Engineer: How does a small protein grip a surface where hydrophobic side chains lie among charged ones and exposed loop backbone? That is the problem for a 75-residue minibinder against the reductase component of p-hydroxyphenylacetate 3-hydroxylase from Pseudomonadota.

Target: MSDPVPERLRAALGRFATGVTIVTARAADGAPVGLTVNSFNSVSLQPPLVLWSLALQSRALPVFQTAAHYAIHVLAADQQALAERFARRDVDRWAQQPWQPSAEGVPLLPGCAAVFECRSRSRYPEGDHVILVGEVLRCRHDEARAPLLYHGGRFYTGLPT

Starting binder: GRSSDFYQALEDPEDLLEWLEFVLKEAPDNKVYARMVLRAAGTWLEYNKDVPFPGGDDAIRRAREALAEMERLVQ

Modelled complex:
């Protein structure tokens, strides 16, 4: 068995520890949509911009292709089960899941370490993903909630050094 | 959750076929998305043309048929 470049790349990328997010929006028919993502990063403070990338094969891609607004939730250390649920395709992610609408109607999930409520600004197809840049309309954080971490295919809670 | 563990990469021809069938069924009128799909799927097939996928020949054939249909839709 060879070790093709995509497999080596995935392994190397896995050495970079990240936070864990869930990005949410509304489909055109009003149904809530959400998925677990670990590609979130900052872009700019002025204007306030963030980014994330979404695979073209994601079932959510058509929704985010046209959504005017979405919310990015930085998950807390005690939200691993939520992260796992929104990463699966074989469950109803929204069954019995509490949420409240934003001013723009975007599903907001409770209990997160931070939330970024975004207006979609730009989309950049690159290879097998789209880079999505959002302008932050509102954000909040809870310093009492330690973030959920992801590294090497596993979830962690972090401790200060 | 192994079906979408953040990587969301196409690993074999069955993944490709499932994706293309989804696009044709659920987003047939989204020409911008369909063009991105055509390019990415075509690139995947070219990069993997010499990779052995045991039992994958039927999925590859059906994936190429789905791409041809999608090509007609974006005309």
């Amino acid at each position: 068995m060879s070790d093709p470049v995509p497999e080596r790349l995935r392994a190397a990328l896995g050495r970079f520890a990240t936070g864990v997010t869930i990005v949410t929006a509304r489909a055109a028919d009003g149904a809530p949509v959400g998925l677990t993502v670990n590609s979130f990063n900052s872009v700019s403070l002025q204007p306030p911009l963030v980014l994330w990338s979404l695979a073209l094969q994601s079932r959510a891609l058509p929704v985010f292709q046209t959504a005017a607004h979405y919310a990015i939730h930085v998950l807390a250390a005690d939200q691993q089960a939520l992260a796992e649920r929104f990463a699966r395709r074989d469950v109803d992610r929204w069954a019995q899941q509490p949420w409240q609408p934003s001013a723009e109607g975007v599903p907001l999930l409770p209990g997160c370490a931070a939330v970024f409520e975004c207006r979609s600004r730009s989309r950049y197809p690159e290879g097998d993903h789209v880079i999505l840049v959002g302008e932050v309309l509102r954000c909040r954080h809870d310093e009492a909630r330690a973030p959920l971490l992801y590294h090497g295919g596993r979830f962690y809670t972090g401790l200060p050094t | 959750g192994r079906s979408s563990d953040f990587y969301q990469a196409l690993e074999d021809p069955e993944d490709l076929l499932e994706w293309l069938e989804f696009v044709l069924k659920e987003a047939p009128d989204n020409k911008v998305y369909a063009r991105m799909v055509l390019r990415a799927a075509g690139t995947w097939l070219e990069y993997n043309k010499d990779v052995p996928f045991p039992g994958g020949d039927d999925a590859i054939r059906r994936a190429r048929e789905a791409l041809a249909e999608m090509e007609r839709l974006v005309q």

Analyst: All structures and binding changes here come from computational prediction, with nothing measured at the bench. Each variant mutates the baseline, the best binder so far, and is compared with it.

Engineer: What does S3E/Q8L/L10Q do?

Analyst: In the binder's N-terminal loop, Ser3 grazes target residues 87 to 89, Gln8 contacts target Ala55 and makes a backbone hydrogen bond to Gln57, and Leu10 rests against that glutamine. Predicted binding is greatly reduced. No reliable pose emerges, and no single mutation can be blamed.

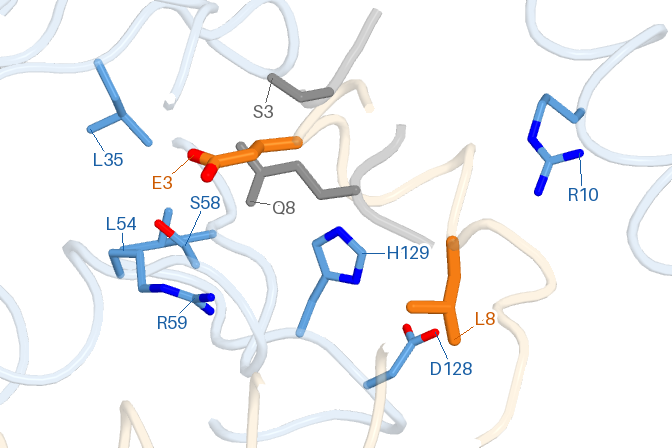
S3E and Q8L overlaid on the earlier pose near target Arg10 and Arg59, with old side chains gray, new ones orange and target residues blue. These views use one predicted model apiece and draw its polar contacts as dashes; the text goes by what most predictions agree on, which may be fewer bonds.

Engineer: And F6L/F22R/Y33M?

Analyst: Binder Phe6 lies against target Thr36, Val37, Asn38, Tyr150 and Phe155. Phe22, in the binder's first helix, meets target Arg59 and Pro62. Tyr33, in the second, touches target Leu61 and Pro62 and hydrogen-bonds to Leu56's backbone. The variant ranks lower. Its placement is uncertain, but losing three rings plausibly costs packing.

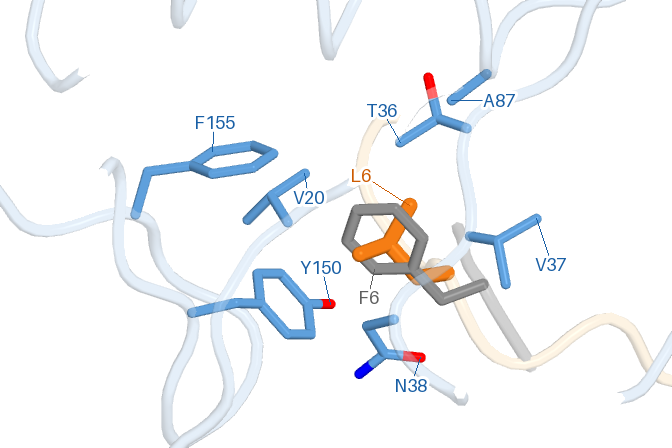
F6L among target Thr36, Asn38, Tyr150 and Phe155.

Engineer: What about Q8E?

Analyst: This adds a charge where the binder touches target Ala55 and Gln57. Predicted binding is essentially unchanged, and the baseline stays. Glu8 keeps only the packing against Gln57, so the other contacts seem dispensable.

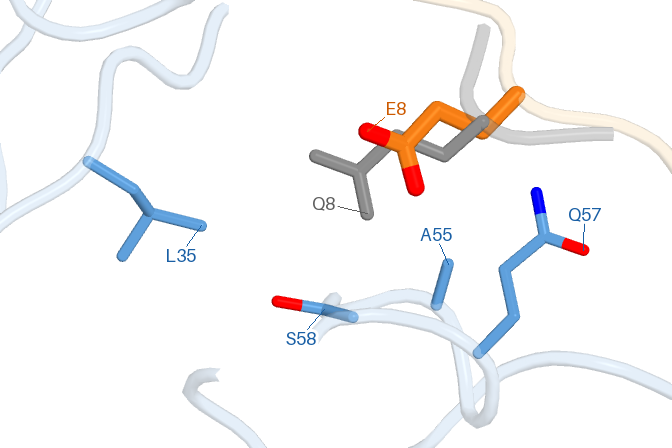
Q8E beside target Ala55 and Gln57.

Engineer: L10Y?

Analyst: Tyrosine replaces the leucine against target Gln57, and the modelled interaction gets much weaker. There is no dependable pose; the ring may be too bulky here.

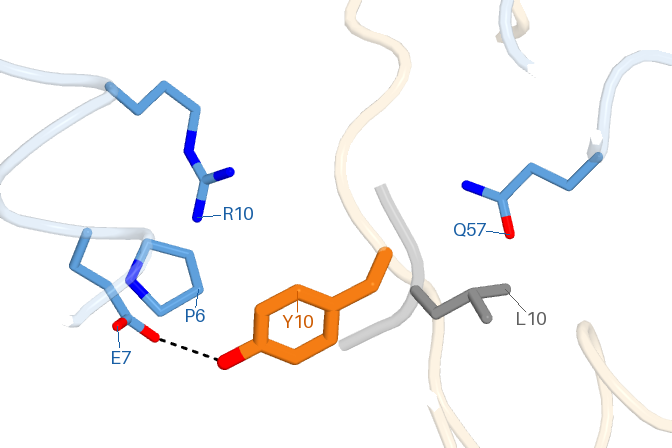
L10Y near target Arg10 and Gln57.

Engineer: How does F22E fare?

Analyst: The ring against target Arg59 and Pro62 becomes a carboxylate. This is a far poorer predicted binder, with no settled placement. A possible salt bridge to the arginine apparently cannot replace a broad nonpolar face.

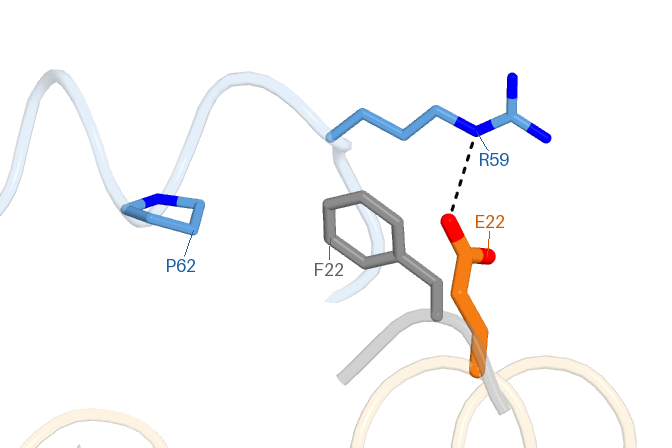
F22E beside target Arg59 and Pro62.

Engineer: And D5T/L10Y?

Analyst: Binder Asp5 has no consistent partner, while Leu10 contacts target Gln57. The pair ranks far worse and cannot be placed reliably. Tyrosine's effect alone could account for that.

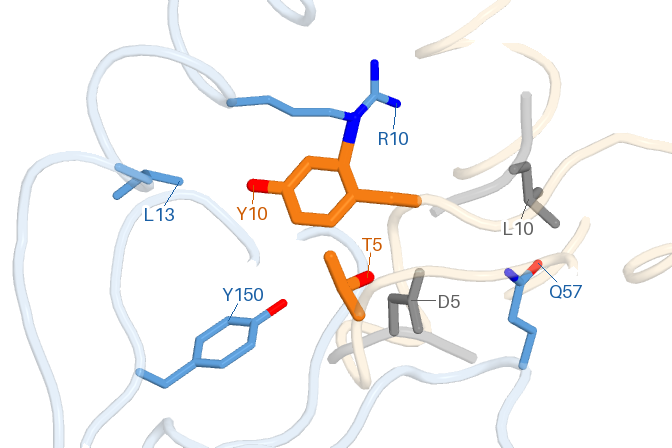
D5T and L10Y with target Arg10, Gln57 and Tyr150.

Engineer: What happens with M36I?

Analyst: Met36 reaches from the binder's second helix to target Leu56, Pro125 and Val130. Predicted binding is sharply reduced, leaving the pose uncertain. Isoleucine is also hydrophobic, but its shorter, branched shape probably fits this patch less well than flexible methionine.

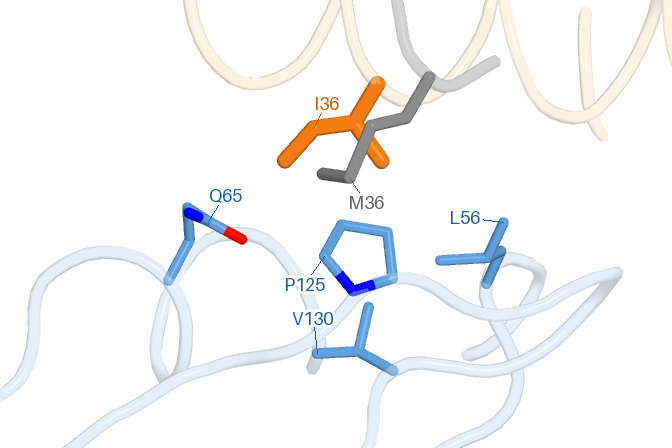
M36I near target Leu56, Pro125 and Val130.

Engineer: And F22W?

Analyst: This enlarges the ring facing target Arg59 and Pro62. The modelled interaction gets much stronger, making this the baseline. Trp22 keeps both partners, and its indole likely covers them more fully. Elsewhere, binder Ser4 gains a backbone hydrogen bond to target Tyr150, while binder Gln8 loses its packing with target Ala55, and binder Glu18 its salt bridge to Arg59.

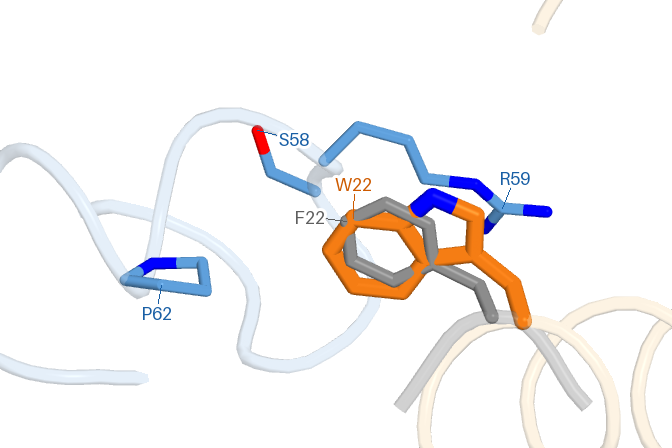
F22W with target Ser58, Arg59 and Pro62.

Engineer: From there, S4A/A9K/Y33F?

Analyst: Binder Ser4 has that Tyr150 bond, Ala9 brushes target Arg10 and Gln57, and binder Tyr33 bonds to target Leu56's backbone. The variant ranks far lower, without a trustworthy pose. Losing the tyrosine hydroxyl is one suspect, and lysine near Arg10 another.

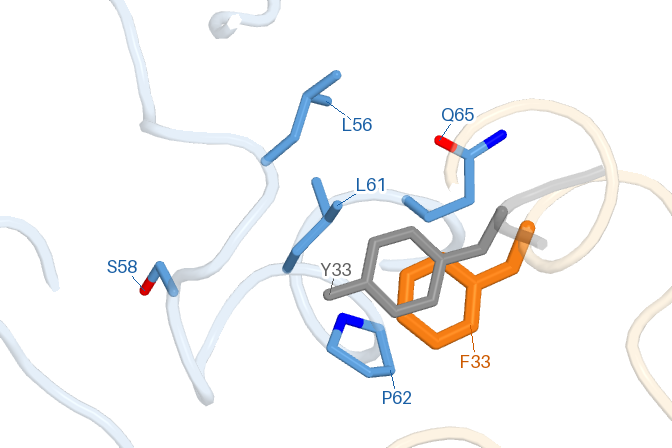
Y33F near target Leu56, Leu61 and Pro62.

Engineer: What about S4H/E18Y?

Analyst: Ser4 bonds to target Tyr150, and Glu18, in the binder's first helix, now pairs with target Arg89. Predicted binding is greatly reduced. The geometry is unresolved, but tyrosine cannot keep that salt bridge, which may contribute.

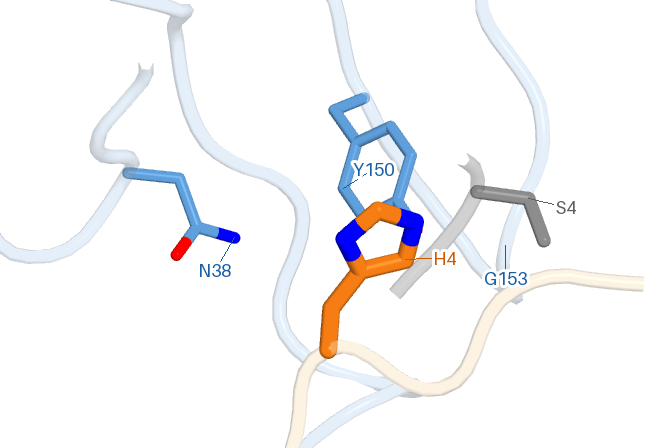
S4H overlaid on the earlier pose near target Asn38, Tyr150 and Gly153.

Engineer: S4E/W19N?

Analyst: Besides that serine, this changes binder Trp19, which lies against target Leu56 and Gln57 and hydrogen-bonds to Leu56's backbone. It is a much poorer predicted binder, with no clear pose. Asparagine probably cannot fill the indole's space, though Glu4 may share the blame.

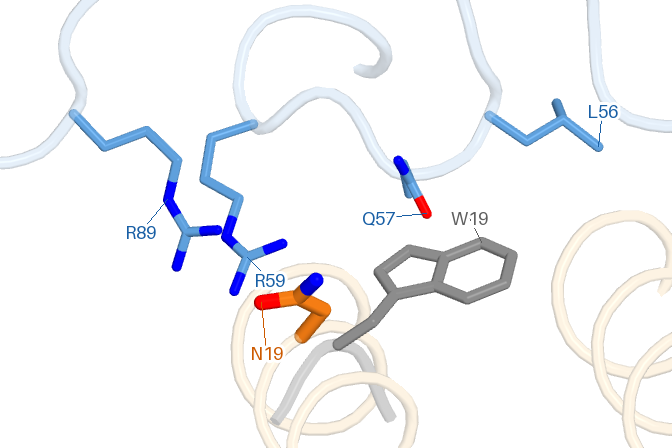
W19N overlaid on the earlier pose beside target Leu56 and Gln57.

Engineer: How about F6I/Y7A/L10Q?

Analyst: These loop residues contact the target's Thr36–Tyr150 patch, Leu13 and Gln57, respectively. The variant ranks worse. The pose shifts: binder Ile6 only skims target Asn38 and His129, binder Ala7 has no lasting partner, and Ser4 loses its Tyr150 bond. A hydrogen bond from binder Gln10 to Gln57 apparently fails to compensate.

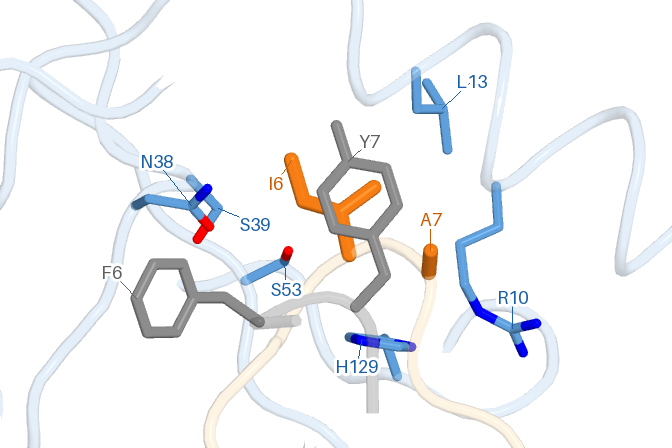
F6I and Y7A near target Leu13, Asn38 and His129, with the old binder overlaid on the new pose.

Engineer: And F6Y/E18R/N30R?

Analyst: On the binder, Phe6 occupies that same patch, Glu18 pairs with target Arg89, and loop residue Asn30 hydrogen-bonds to target Gln65. The modelled interaction gets far weaker. Without a reliable pose, repulsion between binder Arg18 and target Arg89 is only one candidate cause.

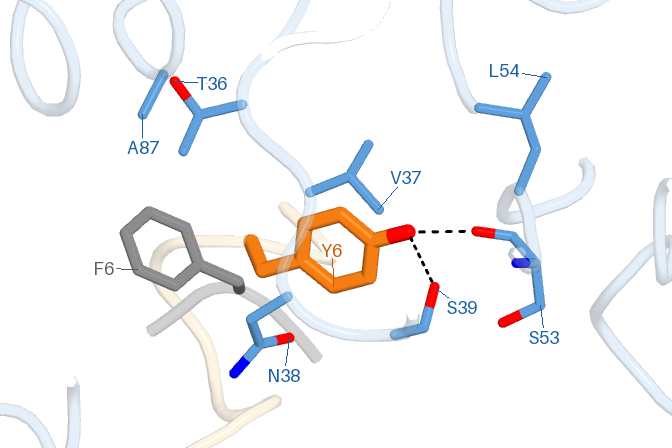
F6Y near target Thr36, Val37 and Asn38.

Engineer: What does L10H/E11D/M36S do?

Analyst: The old residues respectively touch target Gln57, form a salt bridge with target Arg10, and meet target Leu56 and Pro125. The variant ranks far lower, its placement unclear. Serine likely gives up methionine's hydrophobic contact, but the three effects cannot be separated.

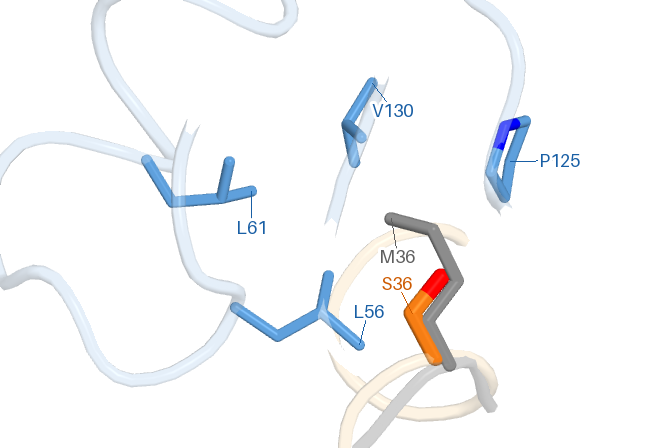
M36S overlaid on the earlier pose near target Leu56, Pro125 and Val130.

Engineer: D5E/Q8N/E18W?

Analyst: Binder Asp5 now makes a backbone hydrogen bond to target Tyr150, Gln8 lightly contacts target Ala55, Gln57 and His129, and binder Glu18 has its Arg89 bridge. Predicted binding is much reduced, with no dependable pose. Each variant replacing Glu18 fares poorly, suggesting its charge matters, although none isolates it.

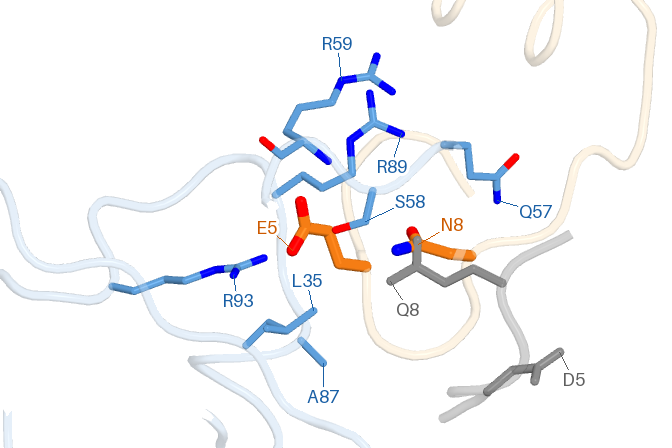
D5E and Q8N overlaid on the earlier pose near target Gln57, Arg59 and Arg89.

Engineer: And F6L/L10V/A40E?

Analyst: Binder Phe6 sits in the target's Tyr150 patch and Leu10 against target Gln57, while Ala40, in the binder's second helix, grazes target Leu56 and Gly127. This is a better predicted binder and becomes the baseline. Leu6 keeps target Thr36, Asn38 and Tyr150, adding a backbone hydrogen bond to the last, and Val10 makes one to Gln57. Glu40 packs against target Leu56 and Asp128, despite the aspartate's like charge. Smaller side chains may let the loop's backbone approach, but the credit belongs to the set.

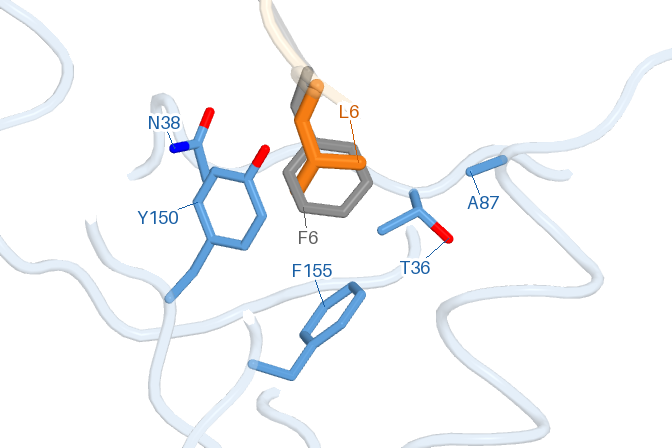
F6L with target Thr36, Asn38, Tyr150 and Phe155.

Engineer: What about V10P?

Analyst: Binder Val10 supplies that backbone bond to target Gln57. The modelled interaction gets much weaker. Pro10 still touches Gln57, and binder Tyr7 gains target Leu13, but binder Ser4 and Leu6 lose their Tyr150 bonds, and Leu6 leaves target Thr36. Proline lacks an amide hydrogen and restricts the backbone, which probably unsettles the whole loop.

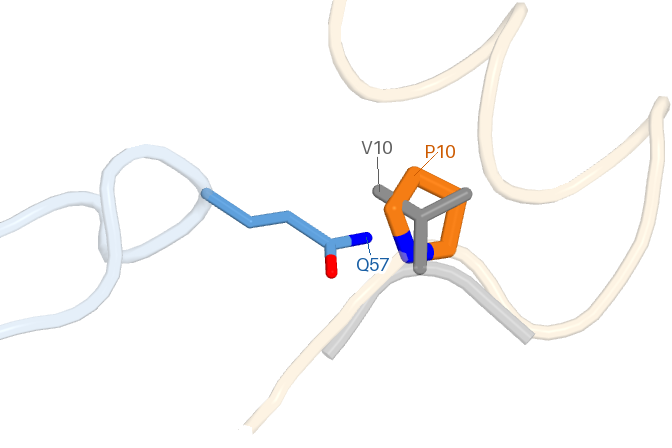
V10P beside target Gln57.

Engineer: And L6I/A9S/V10P?

Analyst: Binder Leu6 holds the Tyr150 patch, while Ala9 and Val10 both make backbone bonds to target Gln57. The variant ranks lower. In a shifted pose, Ile6 keeps only target Asn38 and both Gln57 bonds disappear. Binder Ser4, Tyr7 and Glu11 also lose target Tyr150, His129 and Arg10, respectively. Proline is again a likely contributor.

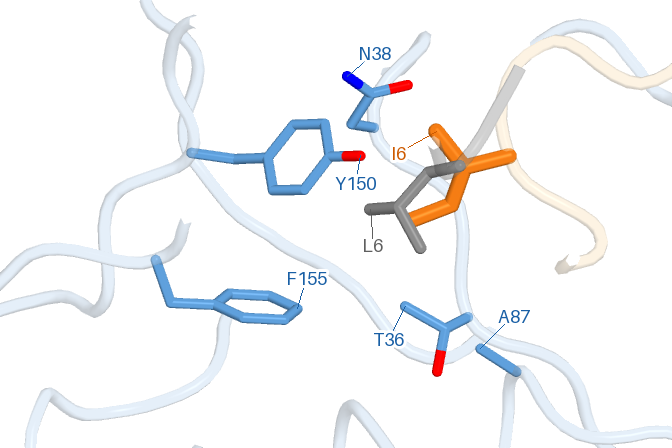
L6I among target Thr36, Asn38, Tyr150 and Phe155.

Engineer: How does S4Q/A27Q fare?

Analyst: Binder Ser4 hydrogen-bonds to target Tyr150 and Gly153, while Ala27, in the loop between the binder's helices, has no regular partner. Predicted binding is improved, and both mutations are kept. Gln4 retains the backbone bond to Tyr150 and reaches target Glu84, and binder Gln27 meets target Pro62. Longer side chains may extend the interface, though neither is tested alone.

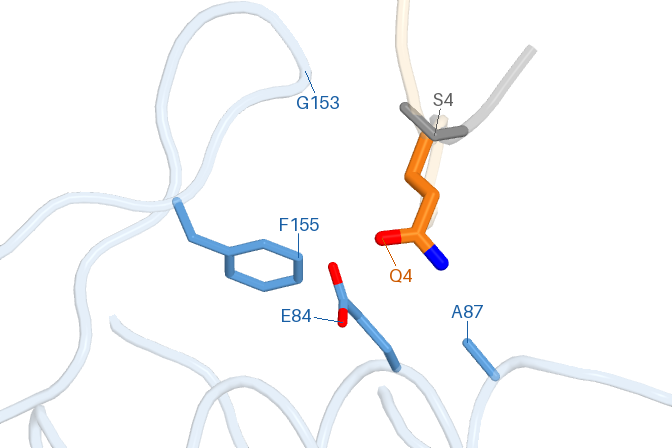
S4Q near target Glu84, Ala87, Gly153 and Phe155.

Engineer: Which design is best overall?

Analyst: That one, which carries S4Q/F6L/L10V/F22W/A27Q/A40E and ranks far higher than the start, with a confidently modelled interface.

Its sequence: GRSQDLYQAVEDPEDLLEWLEWVLKEQPDNKVYARMVLREAGTWLEYNKDVPFPGGDDAIRRAREALAEMERLVQ

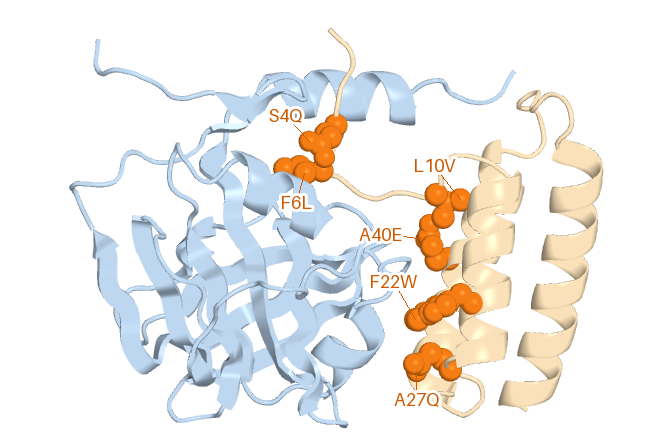
The final complex, with the target pale blue, the binder pale orange and side chains that differ from the start as orange spheres.

Engineer: So what does this target want from a binder?

Analyst: The predictions most clearly favor tryptophan at binder position 22, over target Arg59 and Pro62, and flexible methionine at 36, against target Leu56 and Pro125. With less direct evidence, they favor keeping the binder's aromatic Trp19 and Tyr33 around Leu56, and its acidic Glu11 and Glu18 opposite target Arg10 and Arg89.

In the binder's N-terminal loop, they favor backbone hydrogen bonds to target Tyr150 and Gln57, with leucine at 6 and compact valine at 10. Those two, like Glu40 and the glutamines at 4 and 27, are supported only in combination. For predicted binding, avoid proline or tyrosine at 10, glutamate at 22 and isoleucine at 36, and be wary of isoleucine at 6.